Substitutions in a minibinder against a Spirosomataceae response regulatory domain-containing protein

The target was a response regulatory domain-containing protein from Spirosomataceae.

Target sequence: MKRVLIIDDEEDICILLQRYLSKNSMDVSYENTLTDGLTAIKRTKPDVVLLDNNLPDGLGINHINSIKTQFPEIKVYMISAYSSLQNEATQNGADRFIPKPFELSTIVNLIK

Starting binder sequence: QRERERRERERRRERERERIEKIIRRAEWLFRLFIELVKAEFEESKDPESVEEFMEEFVEFFIRILRRFIERFIEFRRRERQ

Modelled complex:
């Protein structure tokens, strides 16, 4: 069972993702801030992190490299409405870039 | 001067339209995701007790999403008055 951490300040998105992914045999938790998300990564070491870029306490893209350096086995999928960030996210070590708007089934297929 | 005032009104109307469109598109996206979840739930659950329990959660979740959409729209309208 894959463990998934969602880091996104939009509560409705987190709840929808958590419920859908859990129905697809995933263990899902979420945090609404970058600080809490980074703490959860260190504590639980999830298999996949779904990382939104625009967070109330910083930009997710600025932390991809440090997450991958400290925890190279963790898959980091960056989520953003700005597709122009895809090249920078990949350069920083993102395993996937997921544009907004997305469908829930797309996320399941990428994690599986 | 008159031309400048006309251009300023046009820019304000365009910005307002763009903001409203963003609010609508976000609400549409959230409802599409919600419908996707509902379909998955109905495809999996055939037990009457599970269906009843899901329907209760469905109503609560739907109302929560609707309230957040209304709050964003009200906040947008409040800022326009200033």
């Amino acid at each position: 069972m894959k463990r998934v951490l969602i880091i996104d300040d939009e509560e409705d998105i987190c709840i929808l993702l958590q419920r859908y992914l859990s129905k697809n045999s995933m263990d899902v938790s979420y945090e609404n801030t970058l600080t809490d998300g980074l703490t959860a990564i260190k504590r639980t070491k999830p298999d996949v992190v779904l990382l939104d870029n625009n967070l109330p306490d910083g930009l997710g893209i600025n932390h991809i490299n440090s997450i991958k350096t400290q925890f190279p086995e963790i898959k980091v999928y960056m989520i953003s409405a700005y597709s122009s960030l895809q090249n920078e996210a990949t350069q920083n070590g993102a395993d996937r870039f997921i544009p907004k708007p997305f469908e829930l089934s797309t996320i399941v297929n990428l994690i599986k | 001067q008159r031309e400048r005032e006309r251009r300023e009104r046009e820019r304000r109307r365009e910005r307002e339209r763009e903001r409203i469109e963003k609010i609508i598109r976000r609400a549409e996206w959230l409802f599409r995701l919600f419908i996707e979840l509902v379909k998955a739930e109905f495809e999996e659950s055939k037990d009457p007790e599970s269906v009843e329990e899901f329907m209760e959660e469905f109503v609560e979740f739907f109302i929560r999403i609707l309230r957040r959409f209304i709050e964003r729209f009200i906040e947008f309208r409040r800022r326009e008055r200033q």

All structures were modelled, and every effect on binding described here came from computation rather than experiment.

The first mutant carried Trp29Phe in the binder's first helix, where the tryptophan lay against target Ile13, Lys100, Pro101 and Phe102 and hydrogen-bonded to the Phe102 backbone. Predicted affinity was higher, and this became the best design so far. Phe29 kept the packing without the hydrogen bond, and binder Arg64 gained a salt bridge to target Asp12. A smaller, wholly nonpolar ring may fit this largely hydrophobic patch better.

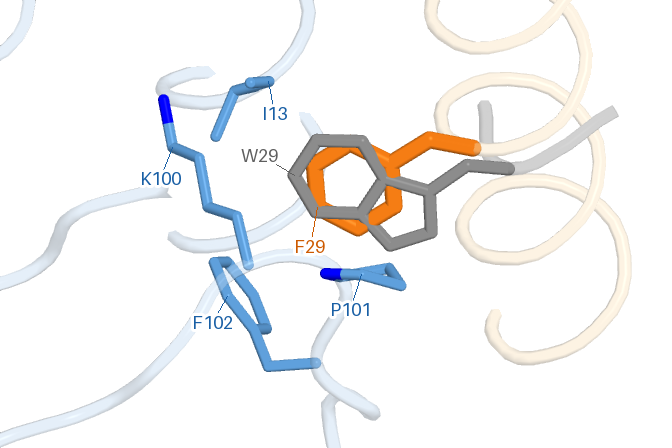
Trp29Phe beside target Ile13, Lys100, Pro101 and Phe102, with the old side chain in gray, the new one in orange and target residues in blue. These views use one predicted model apiece and draw its polar contacts as dashes; only those that persist from model to model count as bonds in the text.

Glu5Arg reversed a charge early in the first helix, at a position with no stable target contact. Predicted affinity was essentially unchanged, and the substitution was not kept. The arginine also made no lasting contact, which probably explains the indifference to charge.

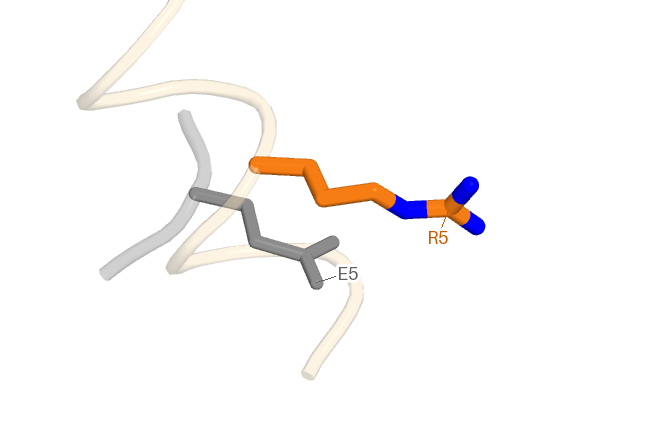
Glu5Arg, with no target residue near enough to draw.

Arg26Thr replaced a first-helix arginine that packed against target Glu10 and formed a salt bridge with it. The mutant had lower predicted affinity and was set aside. Thr26 only grazed Glu10, and although binder Arg72 took up a salt bridge there, binder Arg64 lost its own with target Asp12. A short, branched side chain may suit this position less well than a long, flexible one.

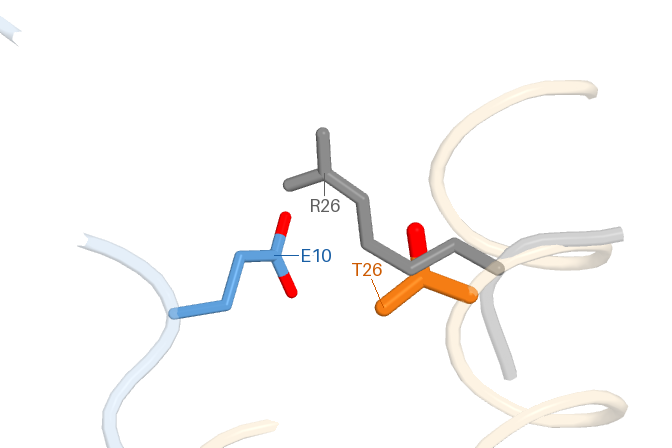
Arg26Thr beside target Glu10.

Glu5Arg was next paired with Glu57Ser, which altered a second-helix residue salt-bridged to target Arg19. Predicted affinity stayed about level with the best design so far, and neither was retained. Arg5 remained out of contact, while Ser57 hydrogen-bonded to Arg19. Binder Leu33 and Phe58 gained packing against target Glu103 and Arg19, respectively, and together these contacts may have offset the lost charge pair.

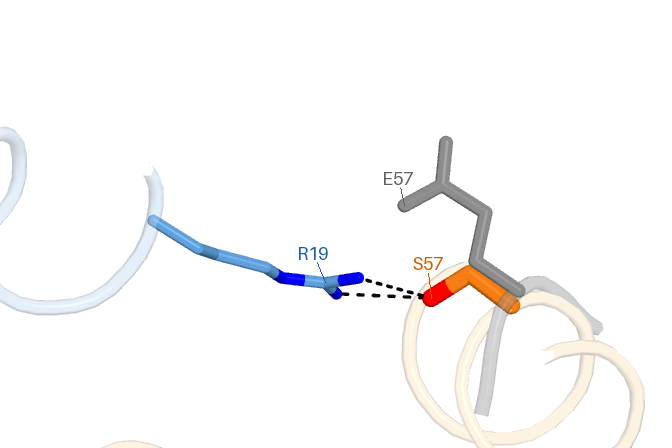
Glu57Ser beside target Arg19.

Phe58Leu shrank a second-helix side chain that had no persistent contact with the target. It made little difference to predicted affinity and was not adopted. Leu58 likewise stayed clear of the target, suggesting that the ring contributed little to the interface.

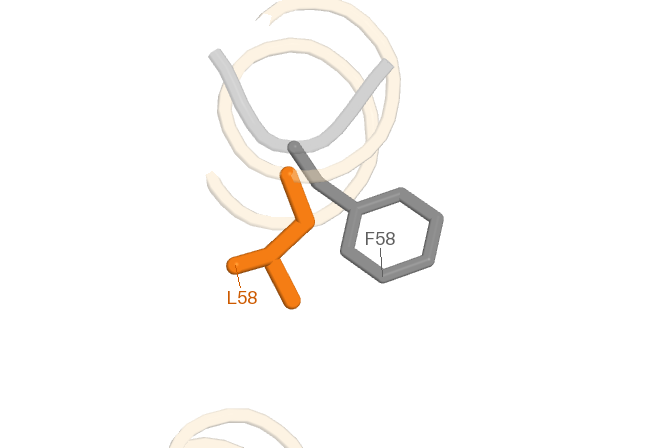
Phe58Leu, with no target residue within drawing range.

Arg26Glu was combined with Leu33Met. The arginine had paired with target Glu10, and the leucine, also in the first helix, had packed against target Leu16, Phe102 and Leu104. Predicted affinity was similar, so the best design so far stood. Glu26 made no stable contact, whereas Met33 kept the leucine's partners and also reached target Ile13. Either the extra packing compensated, or the salt bridge was dispensable and its loss did not fully explain the threonine result.

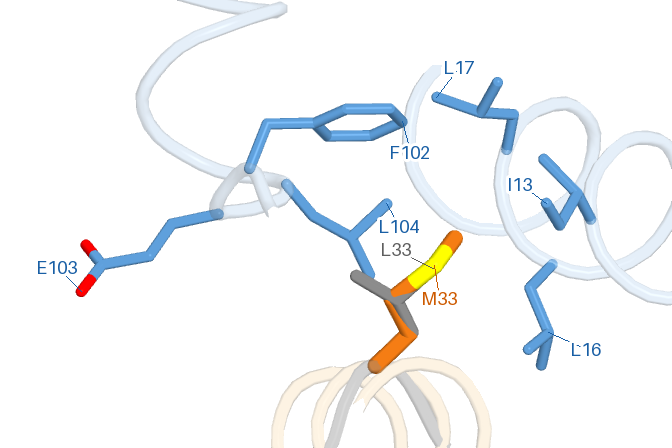
Leu33Met among target Ile13, Leu16, Phe102 and Leu104.

Glu36His changed a first-helix glutamate that packed against target Glu103 and Leu104, despite sharing the former's charge. It also hydrogen-bonded to the backbone of target Leu104 and Ser105 and to the Ser105 side chain. Predicted affinity was far lower, and the mutant was discarded. The binder could not be placed reliably, so its new contacts were unknown. A carboxylate can accept several hydrogen bonds at once, an arrangement that histidine probably could not reproduce.

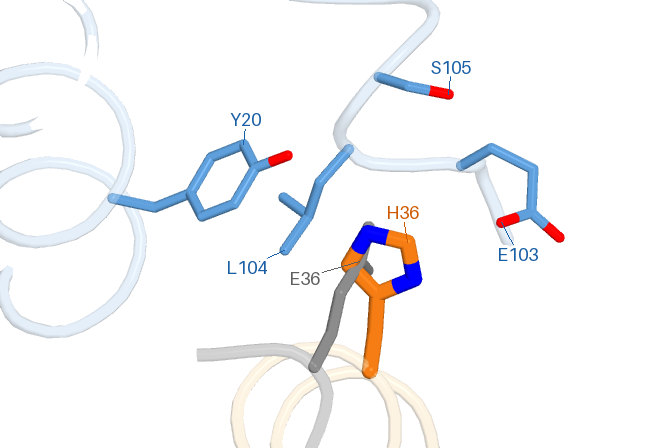
Glu36His near target Glu103, Leu104 and Ser105.

Arg26Lys and Arg72Asn altered two residues near target Glu10, the former salt-bridged to it and the latter, in the second helix, only brushing it. No appreciable change in predicted affinity followed, and neither was carried forward. Lys26 preserved both the packing and the salt bridge, while Asn72 had no regular contact. Lysine's length and charge apparently let it stand in for arginine.

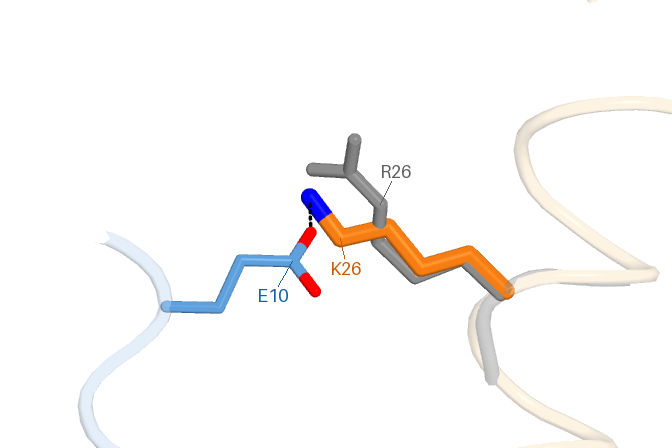
Arg26Lys beside target Glu10.

Leu33Ile and Arg64Leu replaced the leucine resting on target Leu16, Phe102 and Leu104 and the second-helix arginine paired with target Asp12. This mutant was dropped, its predicted affinity being much lower. Modelling gave no dependable binding position. Isoleucine branches nearer the backbone than leucine or methionine and may have fitted the hydrophobic patch poorly, but its effect could not be separated from that of Leu64.

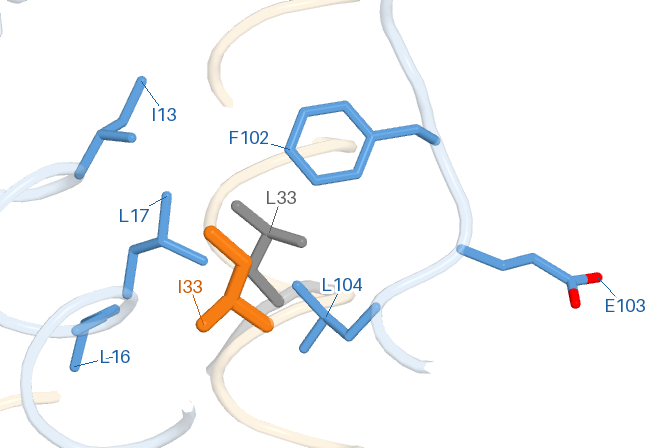
Leu33Ile with target Ile13, Leu16, Phe102 and Leu104.

Arg26Tyr and Glu44Tyr exchanged two salt-bridging residues for aromatic ones. Arg26 had engaged target Glu10, and Glu44, in a binder loop, had engaged target Lys23. Predicted affinity was lower, and the pair was rejected. Tyr26 packed against and hydrogen-bonded to Glu10, with which binder Arg72 formed a salt bridge, but Tyr44 had no stable partner. The new contacts perhaps failed to replace the original charge pairs, though neither substitution was tested alone.

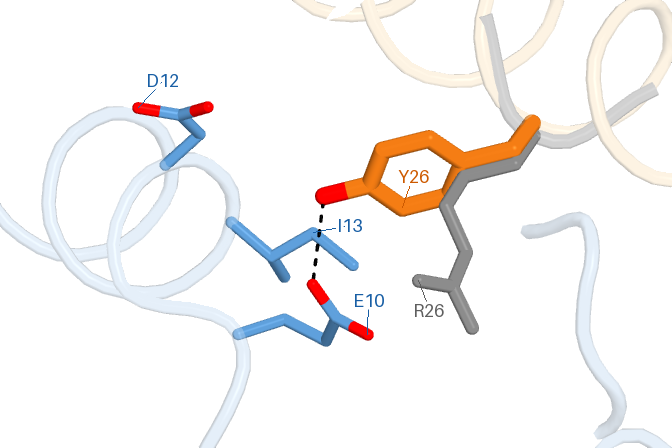
Arg26Tyr near target Glu10, Asp12 and Ile13.

Phe58Leu, at a position out of steady contact, returned alongside Arg64Gly, which removed the side chain salt-bridged to target Asp12. The pair gave higher predicted affinity and became the best design so far. Leu58 lightly touched target Arg19, Gly64 made no lasting contact, and binder Ile65 now packed against Asp12. Because Phe58Leu alone had been neutral, the gain probably came from the glycine or the combination. Removing the side chain may have let the second helix settle closer.

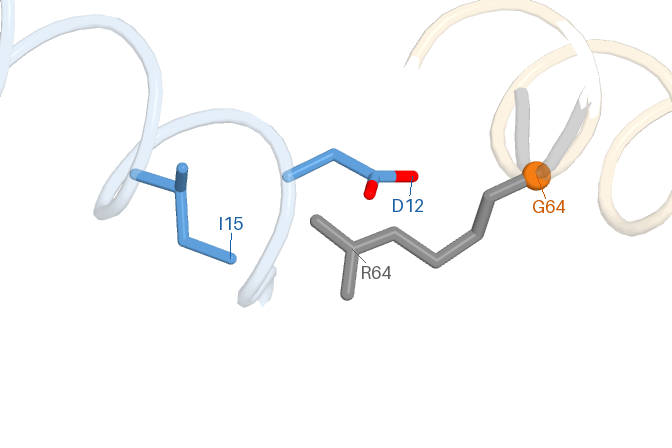
Arg64Gly near target Asp12 and Ile15.

Leu30Ile changed a first-helix residue lying against target Asp12 and Ile13, and the accompanying Phe54Thr changed a second-helix residue that just reached target Arg19. Predicted affinity was higher, making this the best design so far. Ile30 kept both partners and added target Glu10, binder Arg72 gained a salt bridge to Glu10, and Thr54 had no stable contact. A closer fit around Glu10 was a plausible cause, although neither substitution could be credited individually.

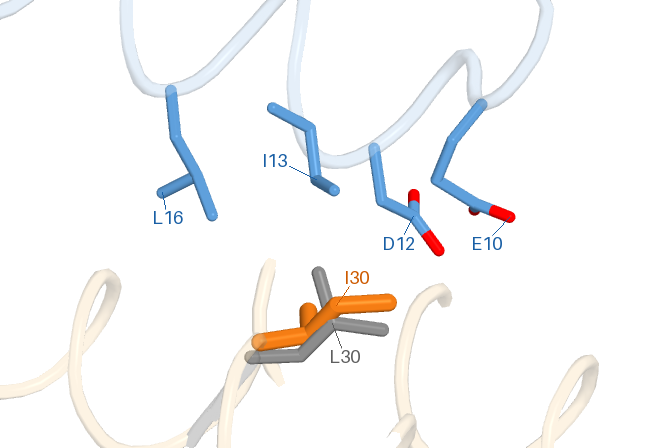
Leu30Ile among target Glu10, Asp12, Ile13 and Leu16.

Glu36Met and Arg68Glu replaced the glutamate hydrogen-bonded to target Leu104 and Ser105 and a second-helix arginine that packed and paired with target Asp12. The result was a far lower predicted affinity, and both were abandoned. Met36 retained only packing against Leu104, while Glu68 set a negative charge beside Asp12. Binder Ile30 and Arg72 also lost their contacts with target Glu10. Missing hydrogen bonds and charge repulsion probably both contributed.

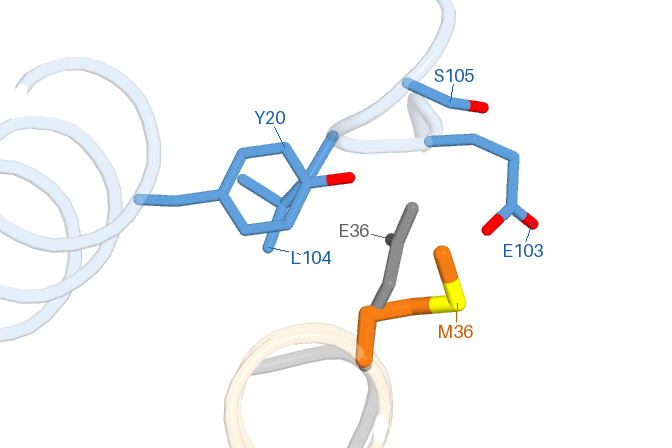
Glu36Met near target Glu103, Leu104 and Ser105.

Ile35Val and Met55Val shortened one side chain in each helix, neither in regular contact with the target. Predicted affinity hardly moved, and they were not kept. The valines also stayed off the target, so the interface presumably depended little on these positions.

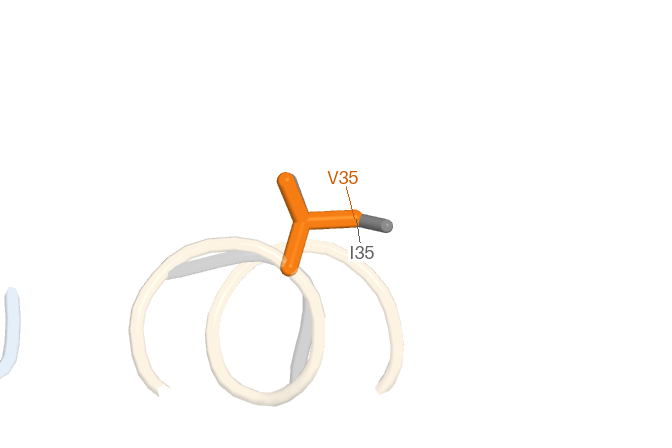
Ile35Val, with no target residue close enough to show.

Arg68Tyr was made on its own, replacing the arginine that packed against and paired with target Asp12. Lower predicted affinity ruled it out. Tyr68 scarcely reached Asp12, and although binder Arg26 gained a salt bridge there, binder Ile30 and Arg72 lost hold of target Glu10. Together with the glutamate mutant, this suggested that a positive charge at position 68 helped seat the binder on these acidic residues.

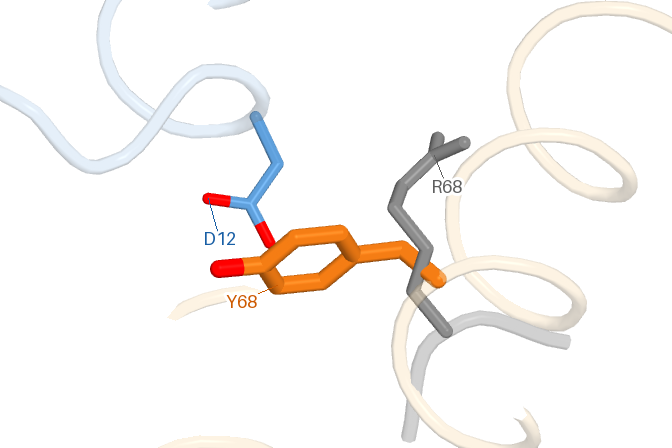
Arg68Tyr beside target Asp12.

Arg26Lys was combined with Phe29Tyr, altering the arginine paired with target Glu10 and the ring packed against target Ile13, Lys100, Pro101 and Phe102. Predicted affinity was lower, and the best design so far was retained. Lys26 kept the salt bridge, while Tyr29 lost Lys100 and hydrogen-bonded to the Phe102 backbone. Since lysine had been tolerated in an earlier mutant, tyrosine was the likelier cause. As with tryptophan, the hydrogen bond may not have repaid the cost of accommodating a larger, more polar ring.

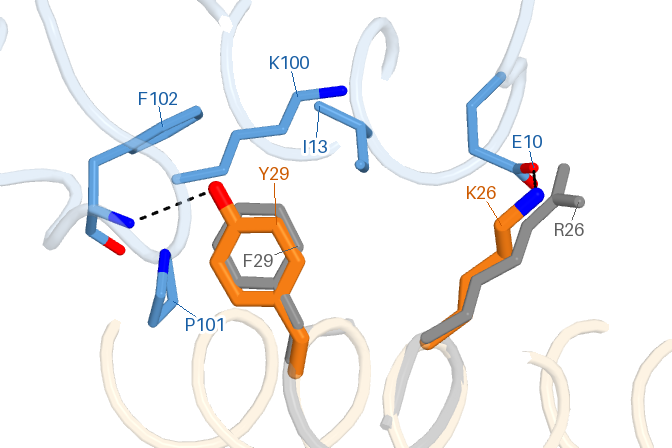
Phe29Tyr and Arg26Lys with target Glu10, Ile13, Lys100, Pro101 and Phe102.

Leu37Tyr enlarged a first-helix residue packed against target Leu16, Arg19 and Tyr20. Predicted affinity remained comparable, and leucine was kept. Tyr37 touched the same residues, but binder Leu33 lost target Leu16, and binder Glu41 and Glu57 lost their salt bridges to Arg19. The larger ring's packing may have balanced these losses.

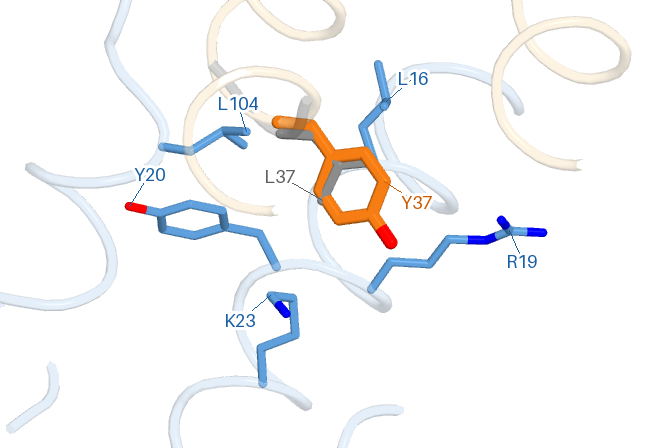
Leu37Tyr among target Leu16, Arg19 and Tyr20.

Glu3Val and Glu5Arg replaced two glutamates near the binder's N terminus, neither with a stable target contact. There was no real shift in predicted affinity, and neither was adopted. The new residues were equally uninvolved, consistent with this end of the helix lying outside the interface.

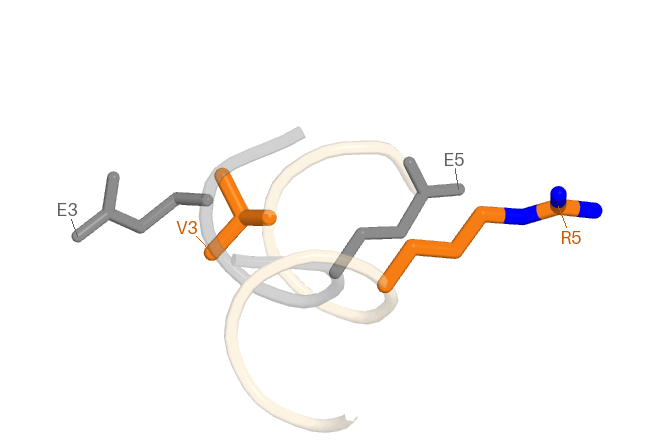
Glu3Val and Glu5Arg, with no target residue near enough to appear.

The best design overall carried Trp29Phe, Leu30Ile, Phe54Thr, Phe58Leu and Arg64Gly. Its predicted affinity was far higher than that of the starting binder, and its interface was modelled with confidence.

Final binder sequence: QRERERRERERRRERERERIEKIIRRAEFIFRLFIELVKAEFEESKDPESVEETMEELVEFFIGILRRFIERFIEFRRRERQ

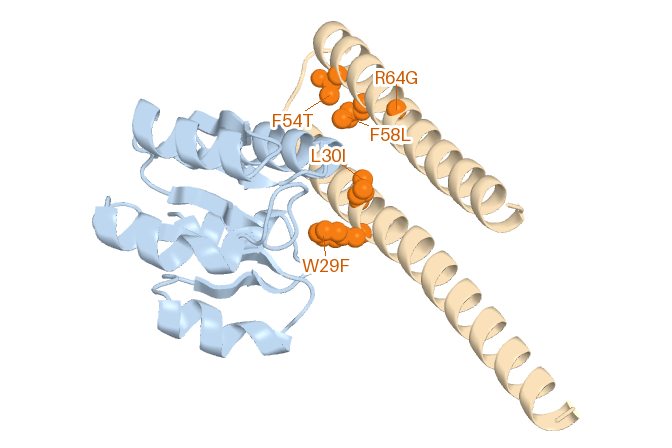
The final complex, with the target in pale blue, the binder in pale orange and side chains differing from the start as orange spheres.

The predictions favored a nonpolar binder face over target Ile13, Leu16, Tyr20, Phe102 and Leu104. On the binder, this meant phenylalanine at position 29, isoleucine at 30 (tested only with Thr54), leucine or methionine at 33, and leucine or tyrosine at 37, supported by the unvaried Phe34, Ala40 and Phe61. Around this face, they favored binder Glu36 for hydrogen bonding to target Leu104 and Ser105, binder Arg68 opposite target Asp12, and arginine or lysine at binder position 26 near target Glu10. Binder Arg72 also paired with Glu10, and binder Glu41 with target Arg19 and Lys23, while binder Glu57 could give way to serine. Glycine at binder position 64, alongside Leu58, was preferred to a salt-bridging arginine.

The predictions weighed most heavily against mutants that replaced binder Glu36 or combined Leu33Ile with Arg64Leu. They also discouraged losing the positive charge at binder position 68, threonine at 26, and the larger rings of tryptophan and probably tyrosine at 29.